The glycine cleavage system H protein, here from a Bacillota bacterium, offers this binder a surface that is largely acidic, with a greasy strip through it. Glu80, Asp81, Glu83, Asp84 and Glu91 lie on helices, with Asp85 in a loop beside them. Strands supply Leu38, Phe39, Glu41, Val57 and Glu59. At the far edge, Ser60 to Ala64 form a mostly uncharged patch interrupted by Lys62.

Target sequence: MYPEELNYHKEHTWVKKEGNEALIGITKYAVEQLGEILFVEMPDEDDDIEKGEEFGVVESSKVASDLIAPISGELLEINEDVEDDPDLLSEAPYDSWIIKVKIEDEEEFESLLESKDYKAQLD

The binder is a 63-residue miniprotein. Its first residues form a loop near the target's acidic helices, and its first two helices cover the strands. Arg2, Lys4, Arg5 and Arg10 face acidic residues, Ile13 and Leu17 rest on the target's Phe39, and Phe31 and Phe35 reach the Ser60 to Ala64 edge.

Starting binder sequence: RREKRTDEQRRVIKEYLAFLRSQYKKGNISFDEKFELLAEVKEYPHADEILERFEETVERLQQ

Predicted structure:
């Protein structure tokens, strides 16, 4: 349900660390809150990503929701497959990363929630 | 798996969404109407079809 190899932010984003880089997406809980997802507004190619701030927007049937950055970093890549087919977020949220970043501050990563702690705070 | 959109399709969709968000912020359309208008063009295969719908929506909301 919430993979143990990922780290989580309270605003329902996940982080998969790959060396000094990270993949970022949204959790199954976030997908369930959104309903039908029509569009994901991606950050600009050269933007820097700042922890706690919006990096994008999801347009959905229930709400237009800000995507909140779980860590700071240099934006390396957006996932064009997700941009072109946002249903991937609903179908496979943990395979459907949204952005890839170069980690700027390892301490921010260390402060993220483990799966157990994220799951506990959803109640 | 859905085929990738062209750069022109992405550009036109982004422009349309910006217009729809503006109309929603002004109170000219509801949140549900914004969603429905965006959903219509999600499945359009060509940028020209999206642009045509965009122009029709502009004309309708200017009345």
């Amino acid at each position: 349900m919430y993979p143990e190899e990922l780290n989580y932010h309270k605003e329902h984003t996940w982080v998969k660390k790959e060396g000094n880089e990270a993949l970022i997406g949204i959790t199954k809980y976030a997908v369930e809150q959104l309903g039908e997802i029509l569009f994901v507004e991606m950050p600009d190619e050269d933007d820097d990503i700042e922890k706690g701030e919006e990096f994008g927007v999801v347009e959905s049937s229930k709400v237009a929701s800000d995507l909140i950055a779980p860590i700071s970093g240099e934006l390396l890549e957006i996932n064009e497959d997700v941009e072109d087919d946002p249903d991937l977020l609903s179908e496979a949220p943990y395979d459907s990363w949204i952005i890839k970043v170069k980690i700027e501050d390892e301490e921010e990563f260390e402060s993220l929630l483990e799966s157990k702690d994220y799951k506990a705070q959803l109640d | 798996r859905r085929e990738k959109r062209t750069d022109e399709q992405r550009r036109v969709i982004k422009e349309y969404l910006a217009f729809l968000r503006s109309q929603y912020k002004k109170g000219n359309i509801s949140f549900d109407e914004k969603f429905e208008l965006l959903a219509e063009v999600k499945e359009y295969p060509h940028a020209d079809e999206i642009l045509e719908r965009f122009e029709e929506t502009v004309e309708r909301l200017q009345q």

Structures and changes in binding alike are computed here, not measured. Each design alters the incumbent, the best design so far, and replaces it only if it is predicted to bind better.

## Design 1: alanine 18 to arginine, lysine 42 to arginine

Scored together: alanine 18 to arginine and lysine 42 to arginine. Verdict: a large predicted gain, and a new incumbent. On helix 1, Ala18 has no steady target contact, while Arg18 packs against the target's Glu41 and forms salt bridges with Glu41 and Asp44. On helix 2, Lys42 pairs with Asp87 and rests on Leu38; Arg42 keeps both contacts and adds Glu36 and Phe39. The likely reason is more positive charge facing acidic residues, though the two shares can't be separated.

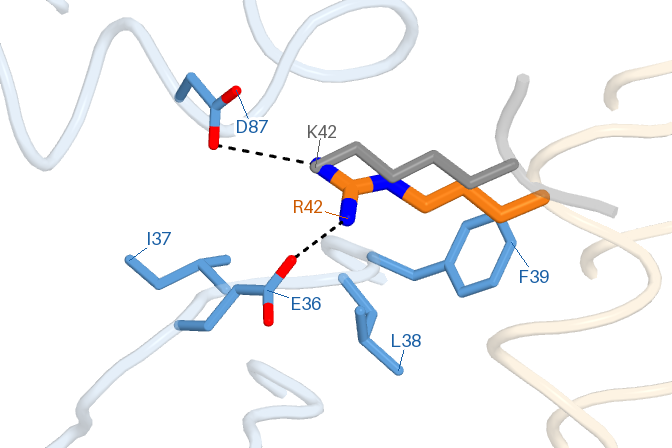
Lysine 42 to arginine, with the old side chain in gray, the new one in orange and the target's Glu36, Leu38, Phe39 and Asp87 in blue. In every panel, a dashed line is a polar contact in that particular model; a bond that most other predictions lack is treated as absent in the text.

## Design 2: arginine 2 to asparagine, glutamate 3 to aspartate

Predicted binding with arginine 2 to asparagine and glutamate 3 to aspartate worsens, so the incumbent stays. Both residues sit in the binder's opening loop. Arg2 packs on the target's Asp84 and Asp85, and its backbone hydrogen-bonds to Asp85; Asn2 keeps no steady contact. Glu3 only grazes Asp84, and Asp3 loses even that. Losing a positive charge beside two aspartates probably matters, but the changes were made together.

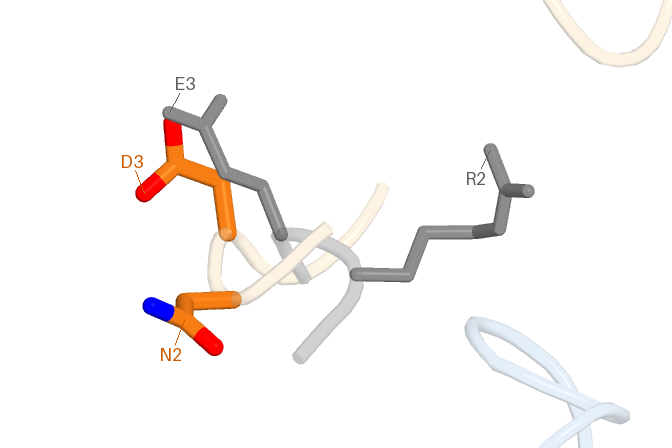
Arginine 2 to asparagine and glutamate 3 to aspartate, with the old binder laid onto the new pose and no target residue close enough to be drawn.

## Design 3: lysine 4 to valine, phenylalanine 31 to tryptophan

Let's talk about lysine 4 to valine with phenylalanine 31 to tryptophan. The pair is predicted to hurt binding to the target, and the incumbent stays. In the loop, Lys4 has a salt bridge with the target's Asp81, whereas Val4 merely brushes Asp84. At the start of helix 2, Phe31 packs on Ser61, Lys62 and Val63. Trp31 shifts to Lys62, Val63 and Ala64, and its side chain hydrogen-bonds to the backbone of Ser61. The lost salt bridge may explain the drop, but the larger ring could also contribute.

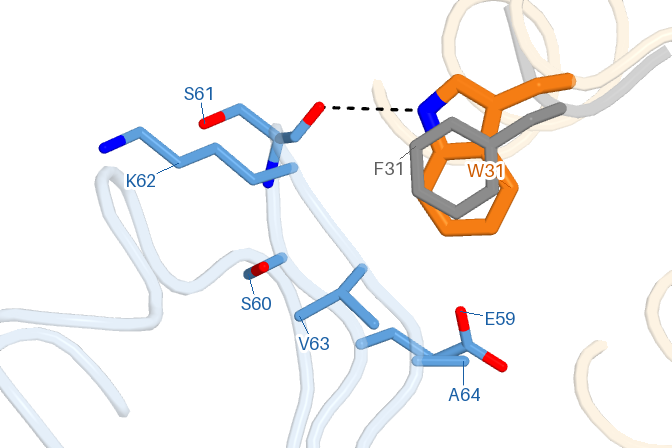
Phenylalanine 31 to tryptophan, beside the target's Ser61, Lys62, Val63 and Ala64.

## Design 4: glutamate 3 to proline, arginine 42 to asparagine

Under glutamate 3 to proline and arginine 42 to asparagine, binding to the target is predicted to be worse. The incumbent stays. Pro3 grazes the target's Asp84 much as Glu3 did, though neighboring Arg2 loses its backbone hydrogen bond to Asp85. On helix 2, Arg42 pairs with Glu36 and Asp87 and packs on Leu38 and Phe39; Asn42 has only faint contact with those last two. Asparagine is shorter and uncharged, which plausibly costs both kinds of contact, but the proline may share the blame.

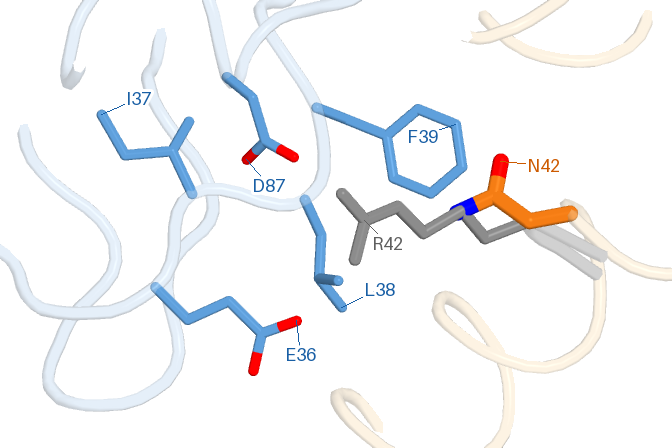
Arginine 42 to asparagine, near the target's Glu36, Leu38, Phe39 and Asp87.

## Design 5: alanine 39 to leucine

Scored: alanine 39 to leucine, alone. Verdict: a predicted gain, and a new incumbent. Position 39 is on helix 2, facing the target's Leu38. Ala39 hardly reaches that residue; Leu39 packs on it properly. Elsewhere, the side chain of the binder's Lys14 gains a hydrogen bond to the backbone of the target's Pro43. The simplest inference is that a larger greasy side chain covers a greasy target residue better.

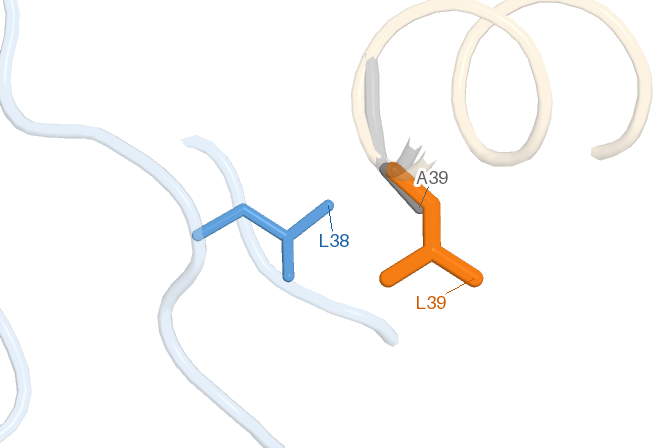
Alanine 39 to leucine, facing the target's Leu38.

## Design 6: arginine 5 to tryptophan

Predicted binding with arginine 5 to tryptophan worsens, and the incumbent stays. In the loop, Arg5 packs on the target's Asp84 and hydrogen-bonds to it through both backbone and side chain. Trp5 keeps the backbone bond and packs on Phe39, Glu83 and Asp84, so it touches more residues but loses the side-chain bond. The new packing apparently doesn't repay the loss of a positive charge in this acidic spot.

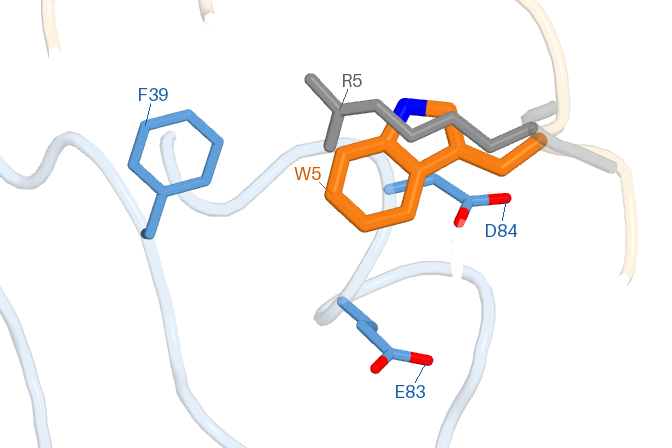
Arginine 5 to tryptophan, beside the target's Phe39, Glu83 and Asp84.

## Design 7: arginine 1 to leucine, leucine 38 to phenylalanine

Let's talk about arginine 1 to leucine with leucine 38 to phenylalanine. Together they are predicted to hurt binding to the target badly, so the incumbent stays. In the incumbent, Arg1 pairs with the target's Asp85 and Glu91 and packs on Leu88, while the binder's Leu38, on helix 2, packs on Phe39 and Glu59. The altered binder can't be placed reliably on the target, so its new contacts can't be read. Lost charge at one end and a bulkier ring at the other are both possible causes.

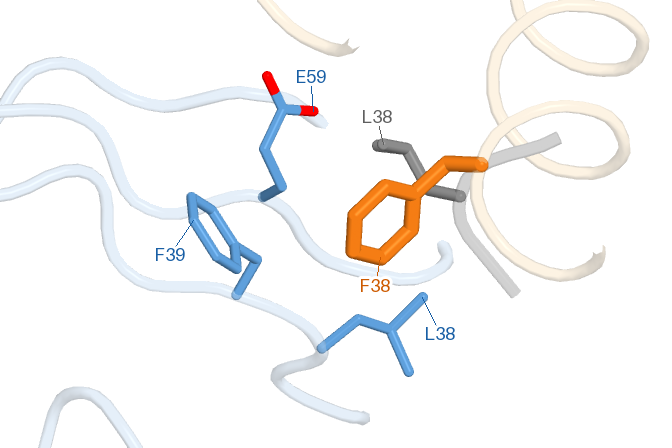
Leucine 38 to phenylalanine in the binder, with the target's Leu38, Phe39 and Glu59.

## Design 8: phenylalanine 31 to leucine

Under phenylalanine 31 to leucine, binding to the target is predicted to be worse. The incumbent stays. Phe31 packs on the target's Ser61, Lys62 and Val63, but Leu31 makes only slight contact with Lys62. The side chain of Lys14 also loses its hydrogen bond to the backbone of Pro43. Leucine is smaller and lacks the aromatic ring, so it probably fills this edge of the site less well.

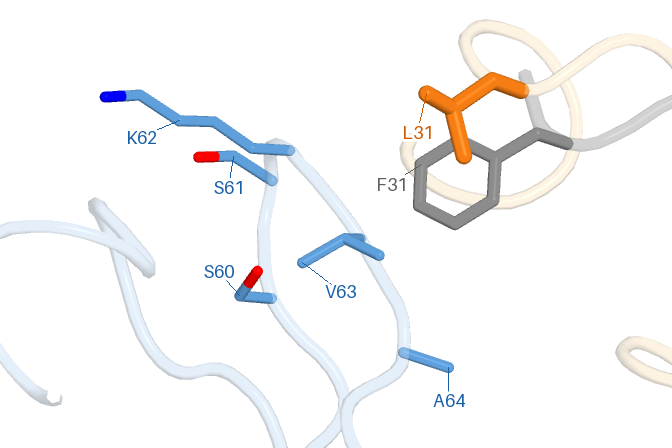
Phenylalanine 31 to leucine, near the target's Ser61, Lys62 and Val63.

## Design 9: arginine 18 to serine

Scored: arginine 18 to serine, alone. Verdict: a predicted loss, with the incumbent unchanged. On helix 1, Arg18 packs on the target's Glu41 and forms salt bridges with Glu41 and Asp44. Ser18 makes no steady contact. Serine is short and uncharged, so it presumably can't replace either interaction. This design tests the position by itself, and it supports a real share for Arg18 in the incumbent's predicted binding.

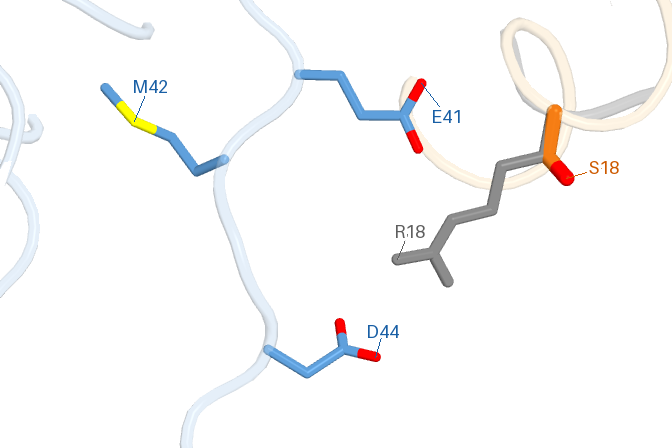
Arginine 18 to serine, near the target's Glu41, Met42 and Asp44.

## Design 10: arginine 10 to glutamate

Predicted binding with arginine 10 to glutamate worsens by a wide margin. The incumbent stays. Arg10, on helix 1, forms salt bridges with the target's Glu80, Glu83 and Asp84 and packs on the two glutamates. Glu10 still packs on Glu83, but now sits close to Glu83 and Asp84 with the same negative charge. Nearby, Lys4 loses its salt bridge with Asp81, and Arg5 loses its packing and side-chain hydrogen bond at Asp84. Repulsion between like charges is the likely cause.

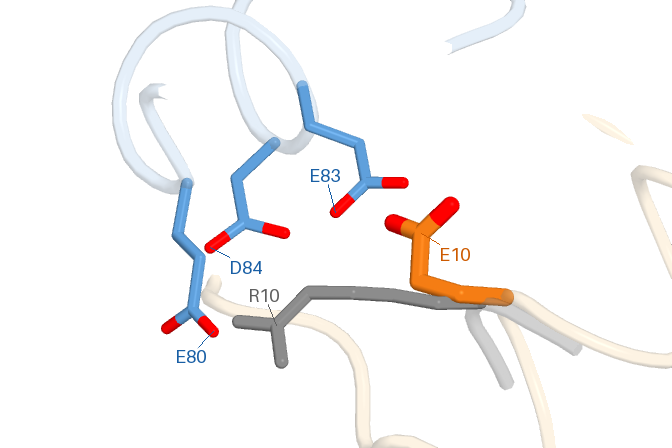
Arginine 10 to glutamate, facing the target's Glu80, Glu83 and Asp84.

## Design 11: arginine 2 to glutamate

Let's talk about arginine 2 to glutamate. The change is predicted to hurt binding to the target, so the incumbent stays. Arg2 packs on the target's Asp84 and Asp85 and has a backbone hydrogen bond to Asp85. Glu2 is left with a passing touch on Asp85, and neighboring Arg1 loses its salt bridge with that same residue. A negative side chain is an unlikely partner for two aspartates, and here no second change clouds the comparison.

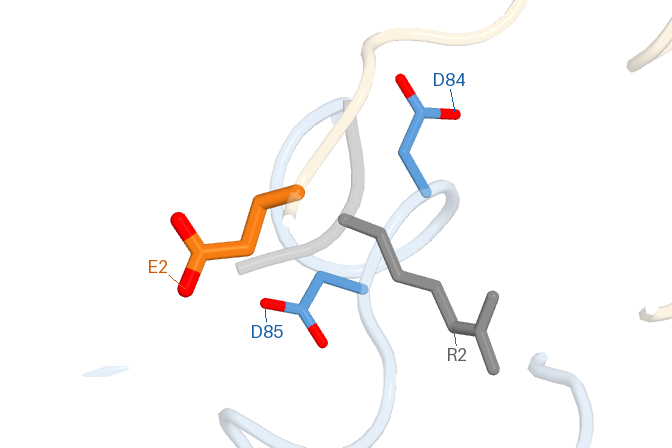
Arginine 2 to glutamate, beside the target's Asp84 and Asp85.

## Design 12: arginine 2 to glutamine, phenylalanine 31 to tyrosine

Under arginine 2 to glutamine and phenylalanine 31 to tyrosine, binding to the target is predicted to be worse. The incumbent stays. Gln2 still packs on the target's Asp85, but loses Asp84 and the backbone hydrogen bond. Tyr31 packs on Lys62 and Val63 without Ser61, while its side chain gains hydrogen bonds to the backbone of Ser60, Val63 and Ala64. Those bonds don't rescue the pair, perhaps because glutamine lacks arginine's charge; the tyrosine's own effect remains unknown.

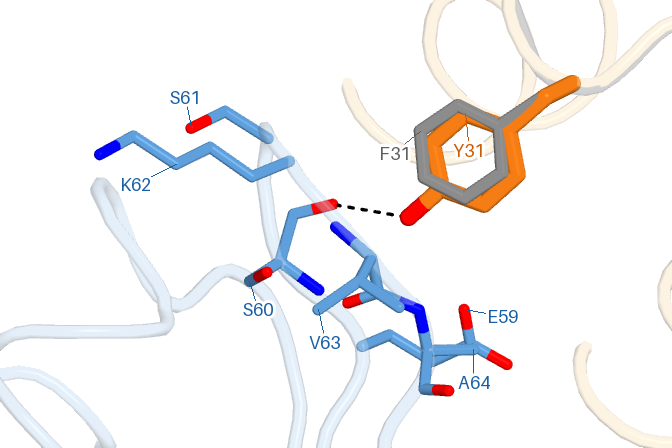
Phenylalanine 31 to tyrosine, near the target's Ser60, Lys62, Val63 and Ala64.

## Design 13: leucine 17 to arginine, valine 41 to isoleucine

Scored together: leucine 17 to arginine and valine 41 to isoleucine. Verdict: a large predicted loss, and the incumbent stays. On helix 1, Leu17 packs on the target's Phe39 and Glu41. Arg17 keeps both, adds Glu59, and forms salt bridges with Glu41 and Glu59. However, Arg21 loses its own salt bridge with Glu59, and Lys14 its hydrogen bond to Pro43. On helix 2, Val41 grazes Phe39 and Ile41 doesn't reach it steadily. The contacts don't fully explain so large a drop; a charged side chain may simply suit Phe39 less well than leucine.

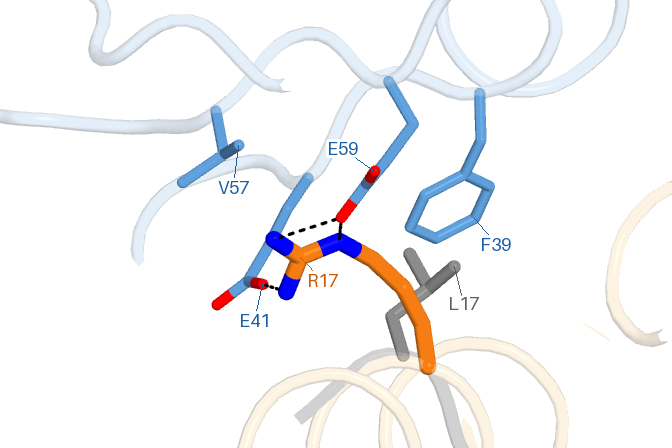
Leucine 17 to arginine, with the target's Phe39, Glu41, Val57 and Glu59.

## Design 14: lysine 14 to glutamate, arginine 18 to leucine

Predicted binding with lysine 14 to glutamate and arginine 18 to leucine worsens greatly, and the incumbent stays. On helix 1, the side chain of Lys14 hydrogen-bonds to the backbone of the target's Met42 and Pro43 and forms a salt bridge with Asp44. Glu14 instead brings a negative charge near Glu41 and Asp44. Leu18 has none of Arg18's steady contacts, and Arg10 loses its packing on Glu80 and Glu83. Two positive charges disappear from an acidic area, a likely reason for the drop, but their shares are unresolved.

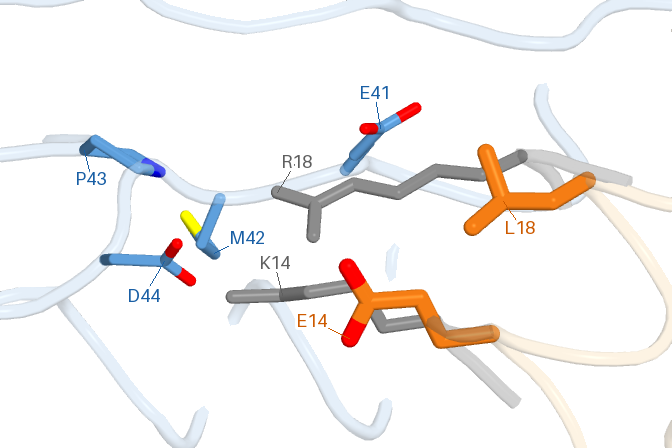
Lysine 14 to glutamate and arginine 18 to leucine, near the target's Glu41, Met42, Pro43 and Asp44.

## Design 15: arginine 42 to tyrosine

Let's talk about arginine 42 to tyrosine. It isn't predicted to change binding to the target appreciably, so the incumbent keeps its arginine. Arg42 has a salt bridge with the target's Glu36 and packs on Leu38 and Phe39. Tyr42 gives up the salt bridge but keeps the packing. Perhaps the aromatic ring's contact with these two greasy residues offsets the lost charge.

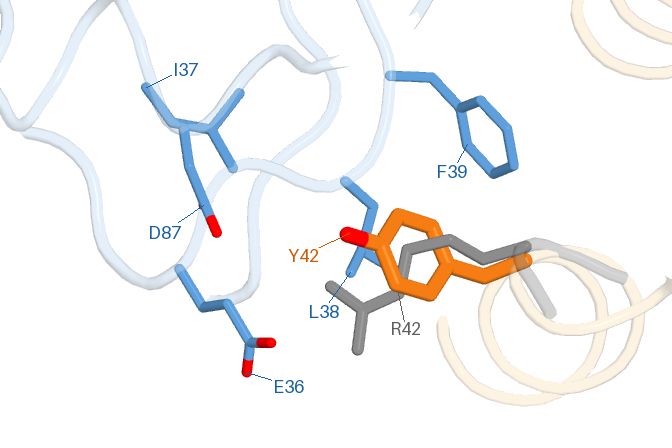
Arginine 42 to tyrosine, with the target's Glu36, Leu38 and Phe39.

## Design 16: valine 41 to leucine, tyrosine 44 to leucine

Under valine 41 to leucine and tyrosine 44 to leucine, binding to the target is predicted to be better, and this design becomes the incumbent. On helix 2, Val41 just grazes the target's Phe39, whereas Leu41 packs on it. Position 44, in the loop after that helix, has no steady target contact before or after. The added greasy packing at position 41 is the only visible explanation, but a contribution from Leu44 can't be excluded.

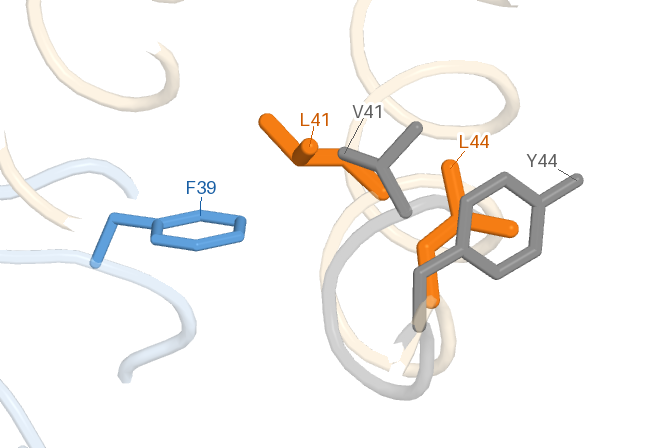
Valine 41 to leucine and tyrosine 44 to leucine, with the target's Phe39.

## Design 17: arginine 18 to histidine, lysine 34 to glutamine

Scored together: arginine 18 to histidine and lysine 34 to glutamine. Verdict: a predicted loss, so the incumbent stays. His18 barely meets the target's Glu41 and lacks Arg18's salt bridges with Glu41 and Asp44. On helix 2, Lys34 has a salt bridge with Glu59, where Gln34 makes only marginal contact. Weaker charge pairing at both positions is the probable cause, without showing which costs more.

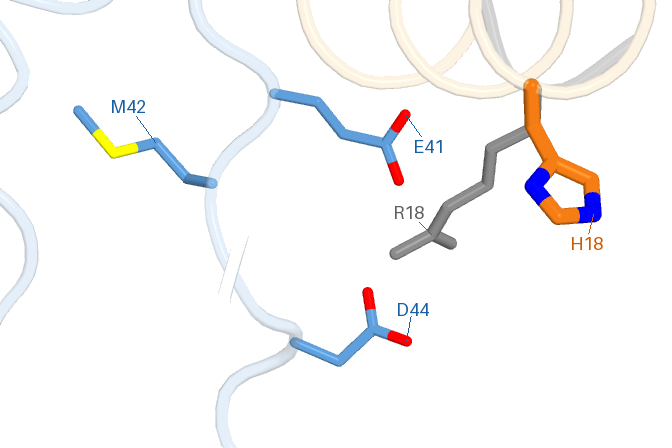
Arginine 18 to histidine, near the target's Glu41, Met42 and Asp44.

## Design 18: glutamate 3 to isoleucine, arginine 5 to tryptophan

Predicted binding with glutamate 3 to isoleucine and arginine 5 to tryptophan worsens. The incumbent stays. Ile3 touches the target's Asp84 as lightly as Glu3 did. Trp5 again packs on Phe39, Glu83 and Asp84 and retains the backbone hydrogen bond to Asp84, but Arg5's side-chain bond to the backbone of Glu83 is gone. As when tryptophan was tried here alone, extra packing seems not to make up for arginine's charge.

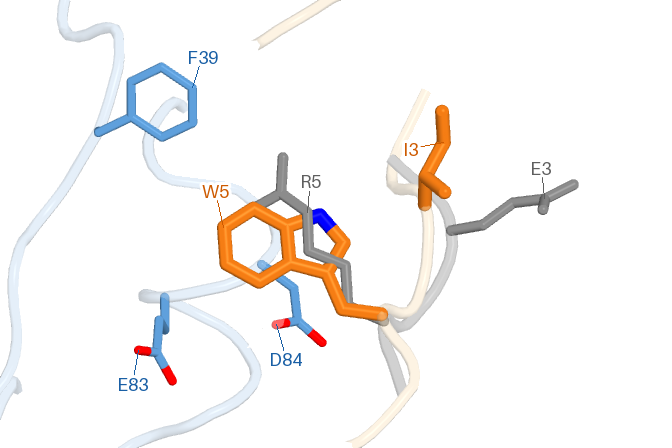
Arginine 5 to tryptophan and glutamate 3 to isoleucine, beside the target's Phe39, Glu83 and Asp84.

## Design 19: arginine 5 to asparagine, isoleucine 13 to phenylalanine

Let's talk about arginine 5 to asparagine with isoleucine 13 to phenylalanine. Together they are predicted to hurt binding to the target severely, and the incumbent stays. Asn5 loses all of Arg5's steady contacts with Glu83 and Asp84. On helix 1, Phe13 packs on the target's Phe39 just as Ile13 did. Arg2 and Arg18 also lose their packing on Asp85 and Glu41. The missing charge at position 5 is a reasonable suspect, but the bulkier Phe13 isn't cleared.

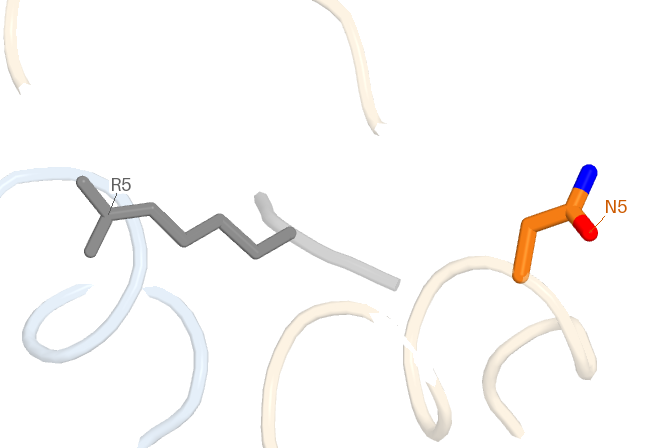
Arginine 5 to asparagine, with the old binder laid onto the new pose and no target residue close enough to be drawn.

## What this target wants from a binder

The best design overall is the incumbent set by valine 41 to leucine and tyrosine 44 to leucine, which also carries Arg18, Leu39 and Arg42. It is predicted to bind far better than the starting binder.

Final binder sequence: RREKRTDEQRRVIKEYLRFLRSQYKKGNISFDEKFELLLELRELPHADEILERFEETVERLQQ

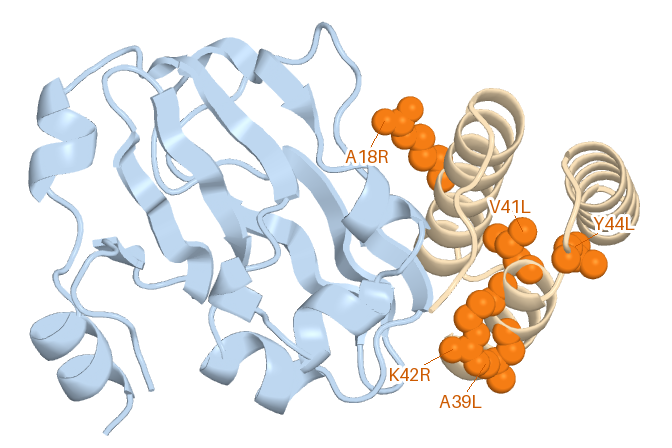
The whole final complex, with the target in pale blue, the binder in pale orange and the side chains that differ from the start as orange spheres.

The predictions favor positive side chains opposite the target's acidic residues. The clearest cases are Arg2, Arg5, Arg10 and Arg18, each of which did worse when replaced on its own. Lys4, Lys14 and Lys34 fit the same pattern, but were tested only alongside other changes. Arg1 does too, though its one replacement came in a design that couldn't be placed reliably.

Against the target's Leu38 and Phe39, the predictions favor greasy side chains that fill space. Leu39 has the firmest support, having been tested alone; Leu41 arrived with Leu44. Ile13, Leu17 and the binder's Leu38 are best kept, although their replacements were all tried in pairs. Position 42 is more tolerant: arginine and tyrosine are predicted to do about equally well, and both pack on Leu38 and Phe39.

At the Ser61 to Val63 edge, phenylalanine 31 is favored. Leucine alone did worse there, while tryptophan and tyrosine failed only in company.

What to avoid is negative charge at positions 2 and 10, and probably 14, as well as small or uncharged substitutes for the arginines at 5 and 18. More contacts don't guarantee stronger predicted binding, as Trp5 shows.